Side-chain replacements in a minibinder against UPF0301 protein Rru_A3059

The target was UPF0301 protein Rru_A3059 from Rhodospirillum rubrum.

Target sequence: MPTLLQKHEGYLTGHCLVAMPGMGDPRFEGTVIYLCAHTAEGAMGIVINRELEEISFPDIVGQLGIQPTPFCDDVRVQFGGPVETGRGFVLHTSDYQNEGTLSVDDSMALTATLDVLRAIASGDGPMRVIMALGYAGWGAGQLDGELKGNVWLTVPADRQLVFETAVKDKYTTAMGRLGIDPRLLSENAGHA

Starting binder sequence: SLTLKEKLEKVLAMGKEPSPFKKAILERGKNSDDPIDRKAYKLFKKADEEEGSLLEMIIKKME

Here is the predicted structure of the unmutated complex.
């Protein structure tokens, strides 16, 4: 079932953005971004291939008074983007829902409440999760202009790319779905 | 060898960008009857009403 956020033809909610080589913004070069929302009023996405290796999910939940368990050991903490990096979002499979869960589509949802962290630690959480700190944001028309300027490629998101592909492989995997070897692209194309 | 507090402070320093989309979501959803608008509003509004962000709460507890 499509999410309620996919209300407008021509918007890319539930897709991944893949940064073109040489896009010119070092914060986003080499990134793959899952779009949680894309509307006339702007967009929100989670970078899914920038791990914060020095930040441990068990340490985060422990500091919140949640007992870390072996269910926490496989959760990786991502740099989700440069907006509000102190805020946590869990991008996850749609098998988990609570009152604070925003469904993106039939496969994926976003939750920002502590309840999902408790659920993960107890073994009742979503089947697959990405814990993200921060997000990427675009104002009205901004992402649309960037797409027109060819600084992003787009692919439909799926569980394999988002949750089951290793962080270091997500970029090349996404490019491969478009039939593109990123080593063959110009770093300074600017006008592609 | 950074302490956990220092690592979290570094992450906070990475993200100071404004969010025009968040502002648009809050303004649209404040009085909307659309269930999507209301749910998006609650997602961002609840975070704004808490005493700081998740990491700021954790750091404050360490003090």
């Amino acid at each position: 079932m499509p999410t309620l956020l996919q209300k407008h033809e021509g918007y890319l909610t539930g897709h991944c953005l893949v940064a073109m080589p040489g896009m010119g913004d070092p914060r986003f070069e080499g990134t793959v971004i899952y779009l949680c929302a894309h509307t006339a009023e702007g967009a929100m996405g989670i970078v899914i291939n920038r791990e914060l290796e020095e930040i441990s999910f068990p340490d985060i939940v422990g500091q919140l008074g949640i007992q870390p368990t072996p269910f926490c050991d496989d959760v990786r903490v991502q740099f989700g983007g440069p907006v509000e990096t102190g805020r946590g979002f869990v991008l996850h499979t749609s098998d988990y829902q609570n009152e604070g869960t925003l469904s993106v589509d039939d496969s994926m949802a976003l939750t920002a409440t502590l309840d999902v962290l408790r659920a993960i630690a107890s073994g009742d959480g979503p089947m697959r999760v990405i814990m993200a700190l921060g997000y990427a944001g675009w104002g009205a028309g901004q992402l649309d202009g960037e797409l027109k300027g060819n600084v992003w490629l787009t692919v439909p998101a799926d569980r394999q790319l988002v949750f089951e592909t290793a962080v270091k492989d997500k970029y090349t995997t996404a490019m491969g779905r478009l039939g593109i070897d990123p080593r063959l692209l110009s770093e300074n194309a600017g006008h592609a | 060898s950074l302490t956990l507090k220092e690592k979290l402070e570094k992450v906070l320093a990475m993200g100071k960008e404004p969010s025009p989309f968040k502002k648009a979501i809050l303004e649209r959803g404040k009085n909307s009857d659309d269930p999507i608008d209301r749910k998006a509003y609650k997602l961002f509004k609840k975070a704004d009403e808490e005493e700081g962000s998740l990491l700021e709460m954790i750091i404050k507890k360490m003090e």

All structures and changes in binding described here were computed predictions, not measurements.

The first design combined F21→N in binder helix 2 with M57→Y in helix 4. F21 had packed against target A37, G42, A43 and M44, while M57 grazed target L64. The change was predicted to hurt binding severely. N21 made only a hydrogen bond to the backbone of target A43, and Y57 settled against L64. The likeliest cause was the loss of an aromatic ring from a largely nonpolar patch.

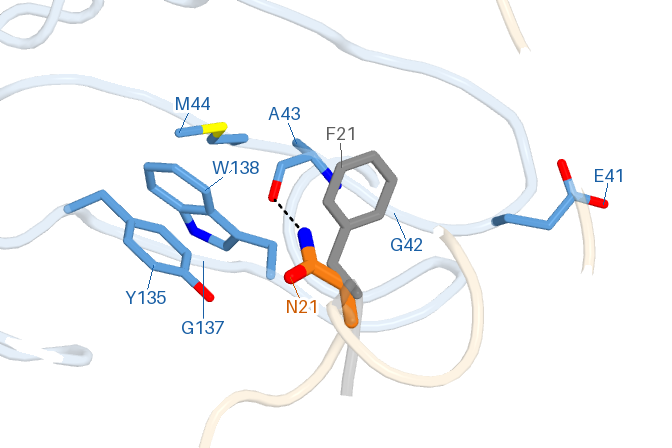
F21→N near target G42, A43 and M44, with the old side chain gray, the new one orange and target residues blue. Each close-up shows one of several predicted models, with close polar atoms joined by dashes; the text follows the consensus of the predictions, so the two can differ.

The next design carried G15→D in the loop after helix 1 and D48→K in helix 3. The G15 backbone had hydrogen-bonded to target T85, and D48 had formed a salt bridge with target R87. When binding was modelled, the result was a loss relative to the running best, still the starting sequence. D15 contacted target E84 and T85, whereas K48 found no stable partner. Either the broken salt bridge or an acid placed beside E84 may have been responsible.

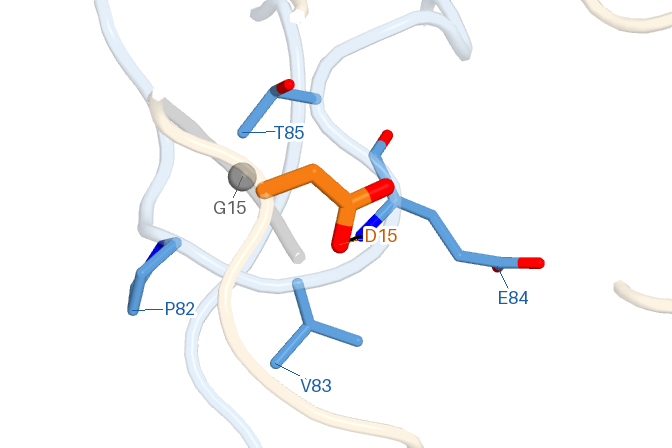
G15→D beside target E84 and T85.

In helix 4, I58→L and M62→L altered two residues lying against target Q63, with I58 also touching L64. The predicted effect on binding was neutral. Both leucines kept those contacts and L58 also reached target I60, suggesting that similar hydrophobic side chains were interchangeable here.

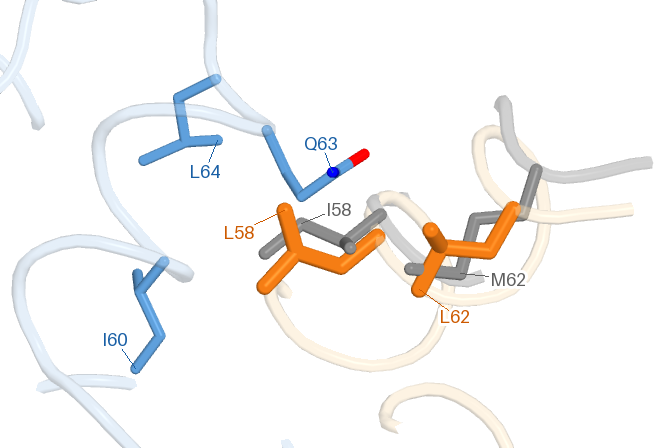
I58→L and M62→L with target I60, Q63 and L64.

L4→H in helix 1 was paired with L55→H in helix 4. Binder L4 had rested on target D59 and Q63, while L55 touched target L133 and G86 and shared a backbone hydrogen bond with the latter. This variant was expected to bind far less tightly than the running best. Neither histidine could be placed reliably, so no contacts explained the result, though both replacements put polar rings at nonpolar packing positions.

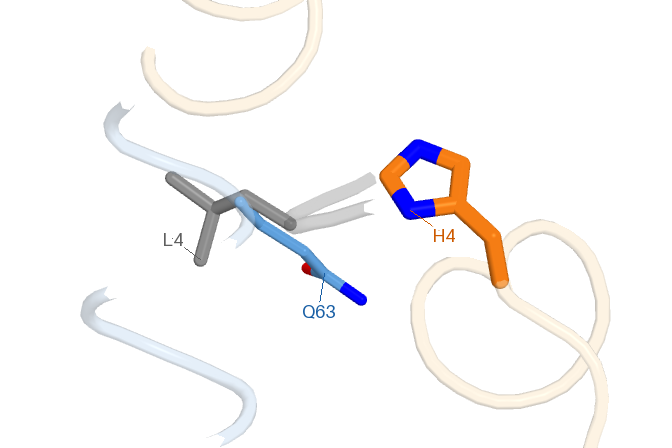
L4→H near target Q63, with the old binder laid onto the new pose.

P35→E and A47→G both fell in helix 3. P35 had no lasting target contact, while A47 touched target R87 and hydrogen-bonded to it through the backbone. Affinity was estimated to be higher than that of the running best, and both replacements were carried forward. E35 remained unengaged and G47 only brushed R87, which now bonded to the backbone of binder L43. The helix may have settled differently, but neither replacement could be credited alone.

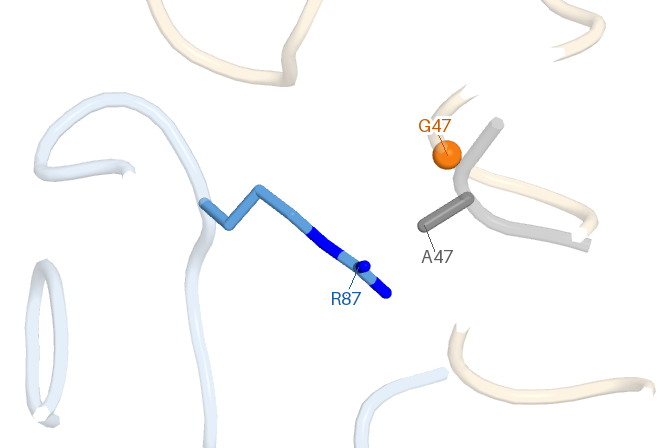
A47→G beside target R87.

L4→N and M62→T changed two binder residues that touched target Q63, with L4 also meeting D59. With both made, the binder was predicted to bind much worse. N4 moved to target E54, T62 lost steady contact, and binder V11 left target L52, I55 and L133. The shorter, polar side chains may have let helix 1 slip from its hydrophobic seat.

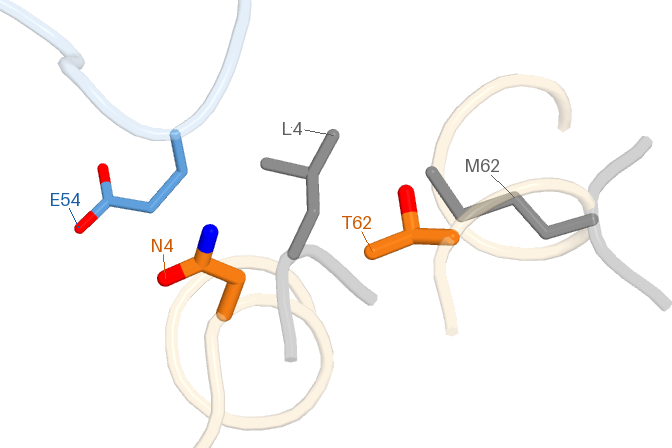
L4→N and M62→T with target E54, the old binder superposed on the new pose.

L55→F was made alone, at the helix 4 position contacting target G86 and L133. The change was computed to hurt binding greatly. F55 kept the backbone hydrogen bond and packing with G86 but no longer met L133. Since phenylalanine is also hydrophobic, the site probably depended on the size and branched shape of leucine.

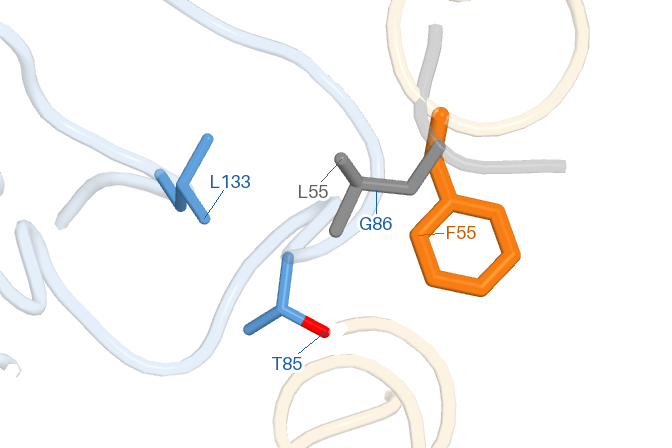
L55→F with target T85, G86 and L133.

K10→Y in helix 1 accompanied K16→N in the following loop. K10 had no regular partner, and K16 shared a backbone hydrogen bond with target P82. Modelling of binding gave parity with the running best. Y10 stayed out of contact and N16 preserved the bond, as suited an interaction that needed no particular side chain.

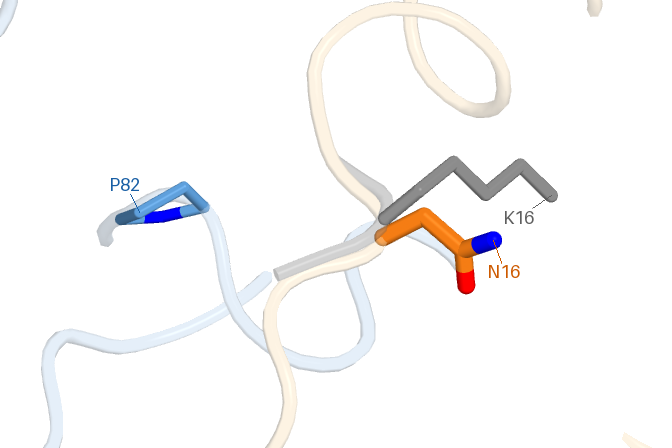
K16→N beside target P82.

Another design joined K22→M in helix 2 to S53→W in the loop before helix 4. K22 had formed a salt bridge with target E84, close to the like charge of R87, and S53 touched target G86. The computed effect was neutral for binding. The pose shifted, and W53 spread across a target surface including F89, A112, L114 and M131, while M22 scarcely reached E84. The new packing may have offset lost polar contacts, including that salt bridge.

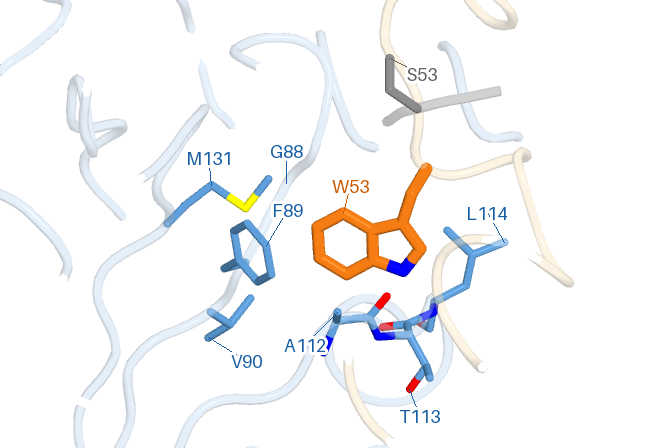
S53→W among target F89, A112, L114 and M131, with the old binder laid onto the new pose.

E27→K in helix 2 was combined with K39→R in helix 3. E27 had no persistent contact, whereas K39 lay against target L102 and hydrogen-bonded to the T101 backbone. The variant was expected to bind more tightly than the running best, and both replacements were retained. R39 packed along target L102 and S103 and bonded to the S103 backbone, while K27 remained free. The longer reach of arginine plausibly suited this strand, although the charge reversal at position 27 could also have contributed.

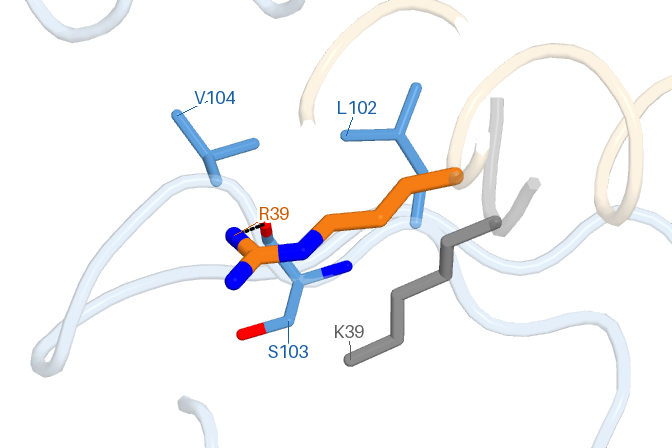
K39→R along target L102, S103 and V104, the old binder superposed on the new pose.

L12→Q altered a helix 1 residue whose backbone hydrogen-bonded to target T85. Affinity was estimated to be close to that of the running best. Q12 kept the bond and also touched target G86, suggesting that the leucine side chain was dispensable.

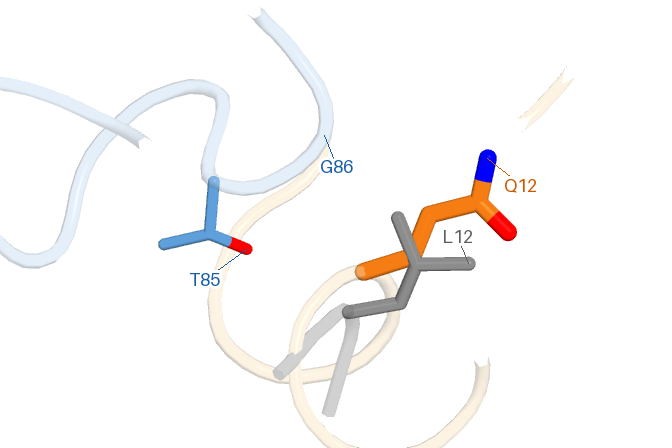
L12→Q beside target T85 and G86.

M14→D and G15→F lay where helix 1 gave way to the loop. M14 had packed against target L52 and F79, and the G15 backbone bonded to target T85. With these replacements, the binder was predicted to bind worse. D14 merely grazed T85, and F15 held no stable contact. An acid was probably a poor match for the hydrophobic patch, and a bulky ring may have disturbed the turn.

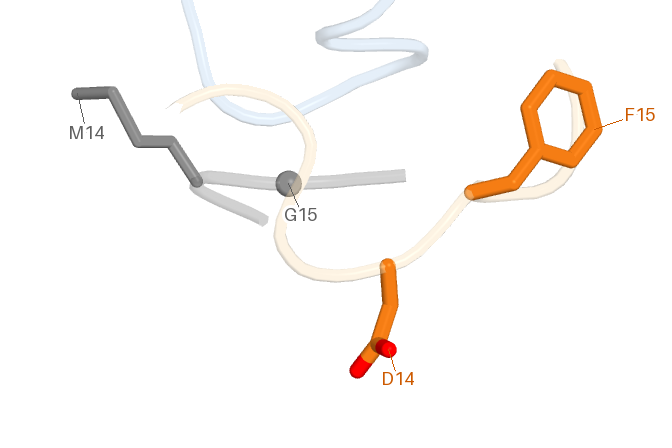
M14→D and G15→F, with the old binder laid onto the new pose and no target residue close enough to draw.

In helix 4, L54→T was made with M57→V. L54 had touched target L64 and shared a backbone hydrogen bond with G86, while M57 only skimmed L64. The change was predicted to be neutral for binding. T54 exchanged its contacts for packing against target R87, and V57 had no steady partner. The contacts did not explain why these losses cost so little.

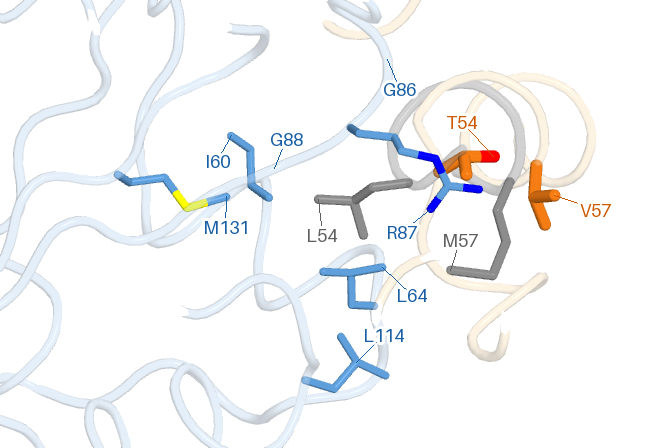
L54→T and M57→V near target L64, G86 and R87.

K22→R replaced the helix 2 lysine that packed and paired with target E84 near R87. The computed result for binding was parity with the running best. R22 lost the packing but retained both the salt bridge and the nearby like charge, so the electrostatic balance probably changed little.

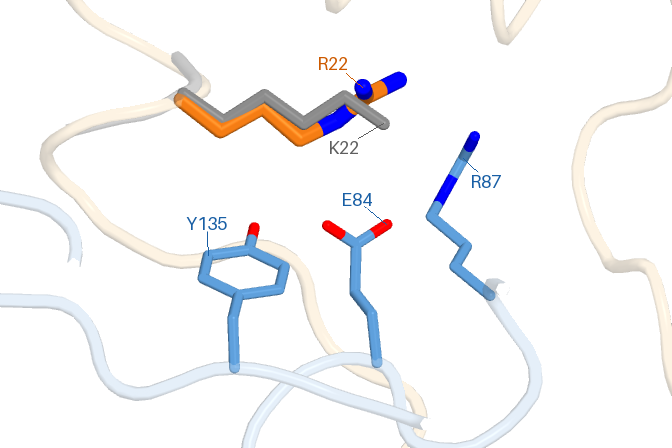
K22→R with target E84, R87 and Y135.

M14→Y changed the helix 1 methionine lying on target L52 and F79. The predicted effect was slightly favorable for binding, and the replacement was kept. Y14 packed against target F79, P82 and T85, where a broad ring with a polar tip plausibly suited the mixed surface. Binder G15 gained backbone bonds with target E84 and T85, though these had also appeared in neutral designs.

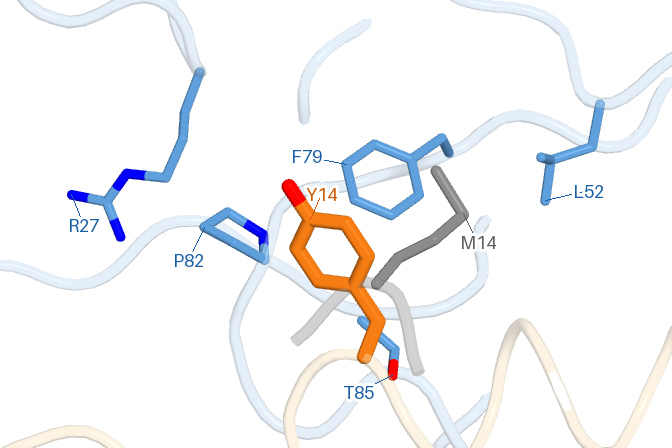
M14→Y with target L52, F79, P82 and T85.

L12→F was then paired with G15→N. Binder L12 had been only marginally in contact with target T85 and G86, while G15 made its backbone bonds with E84 and T85. The variant was expected to bind far less tightly than the running best. N15 kept those bonds and added one to target P82. F12 met target T85 and L133 as binder V11 lost both, suggesting that the ring displaced its neighbor, although a cost from losing glycine could not be excluded.

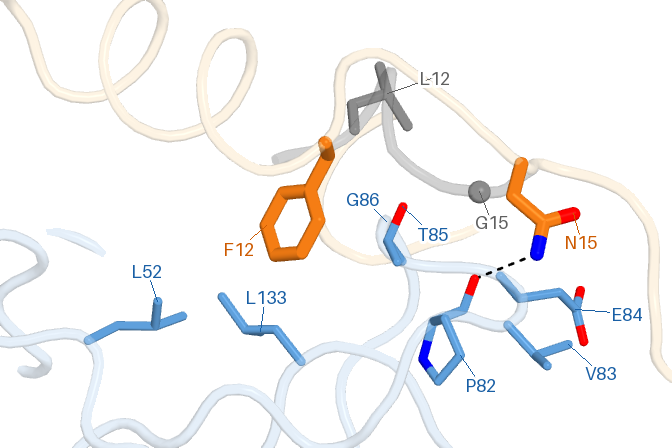
G15→N and L12→F near target P82, E84, T85 and L133.

L4→K alone replaced the helix 1 leucine resting on target D59 and Q63. Affinity was estimated to be lower than that of the running best. K4 lay against target E54 and bonded to its backbone, while binder L8 lost target I55 and binder V11 lost target L133. As in the asparagine design, a polar residue here appeared to draw helix 1 away from its hydrophobic contacts.

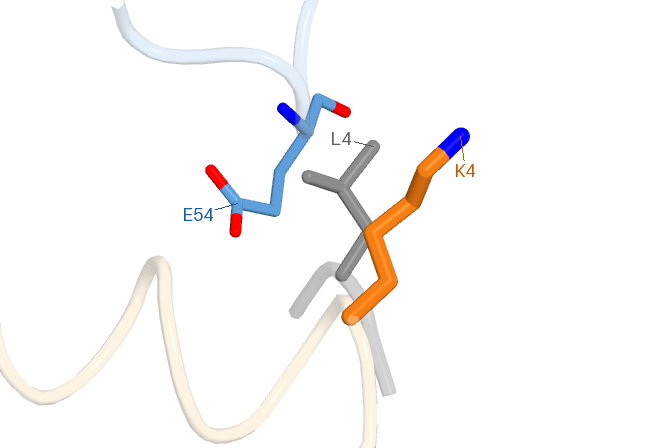
L4→K beside target E54, the old binder superposed on the new pose.

L4→H was also combined with P20→Y in helix 2. Binder L4 had contacted target D59 and Q63, and P20 sat against target G139. With both made, the binder was predicted to bind much worse. H4 moved to target E54, binder L8 and V11 again lost target I55 and L133, and Y20 hardly reached G139. The same slippage of helix 1 seemed likely, perhaps compounded by removal of the proline.

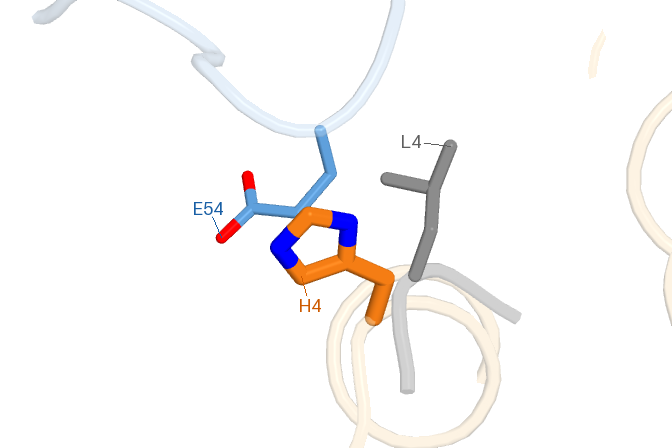
L4→H beside target E54, with the old binder laid onto the new pose.

The best design overall carried M14→Y, E27→K, P35→E, K39→R and A47→G, and was predicted to bind far better than the starting design.

Final binder sequence: SLTLKEKLEKVLAYGKEPSPFKKAILKRGKNSDDEIDRRAYKLFKKGDEEEGSLLEMIIKKME

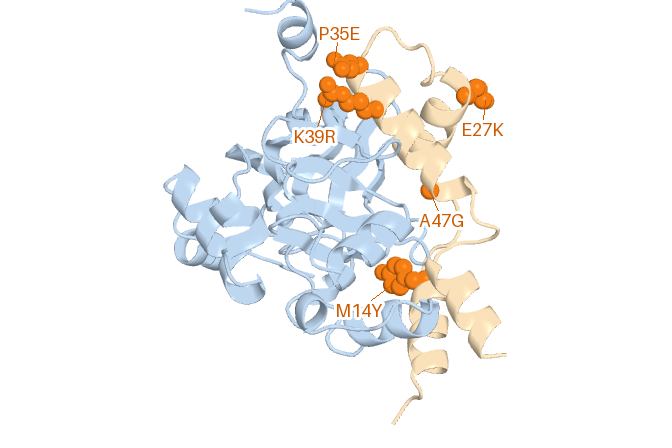
The final complex, with the target pale blue, the binder pale orange and side chains that differ from the start as orange spheres.

Taken together, the predictions favored well-fitted hydrophobic side chains: leucine at binder position 4 against target D59 and Q63, and leucine at 55 against G86 and L133, with binder L8 and V11 seated on target I55 and L133. Tyrosine at 14, beside target F79 and P82, was slightly preferred. On the weaker evidence of paired replacements, they also favored binder F21 on the target patch from A37 to M44, R39 along target L102 and S103, D48 opposite target R87, and glycine at 15 and 47. Binder positions 10, 16, 22, 53, 54 and 58 tolerated the replacements tried. The choices to avoid were polar residues at 4 and a ring at 55, and probably a small polar residue at 21, an acid at 14 and added bulk at 12 or 15.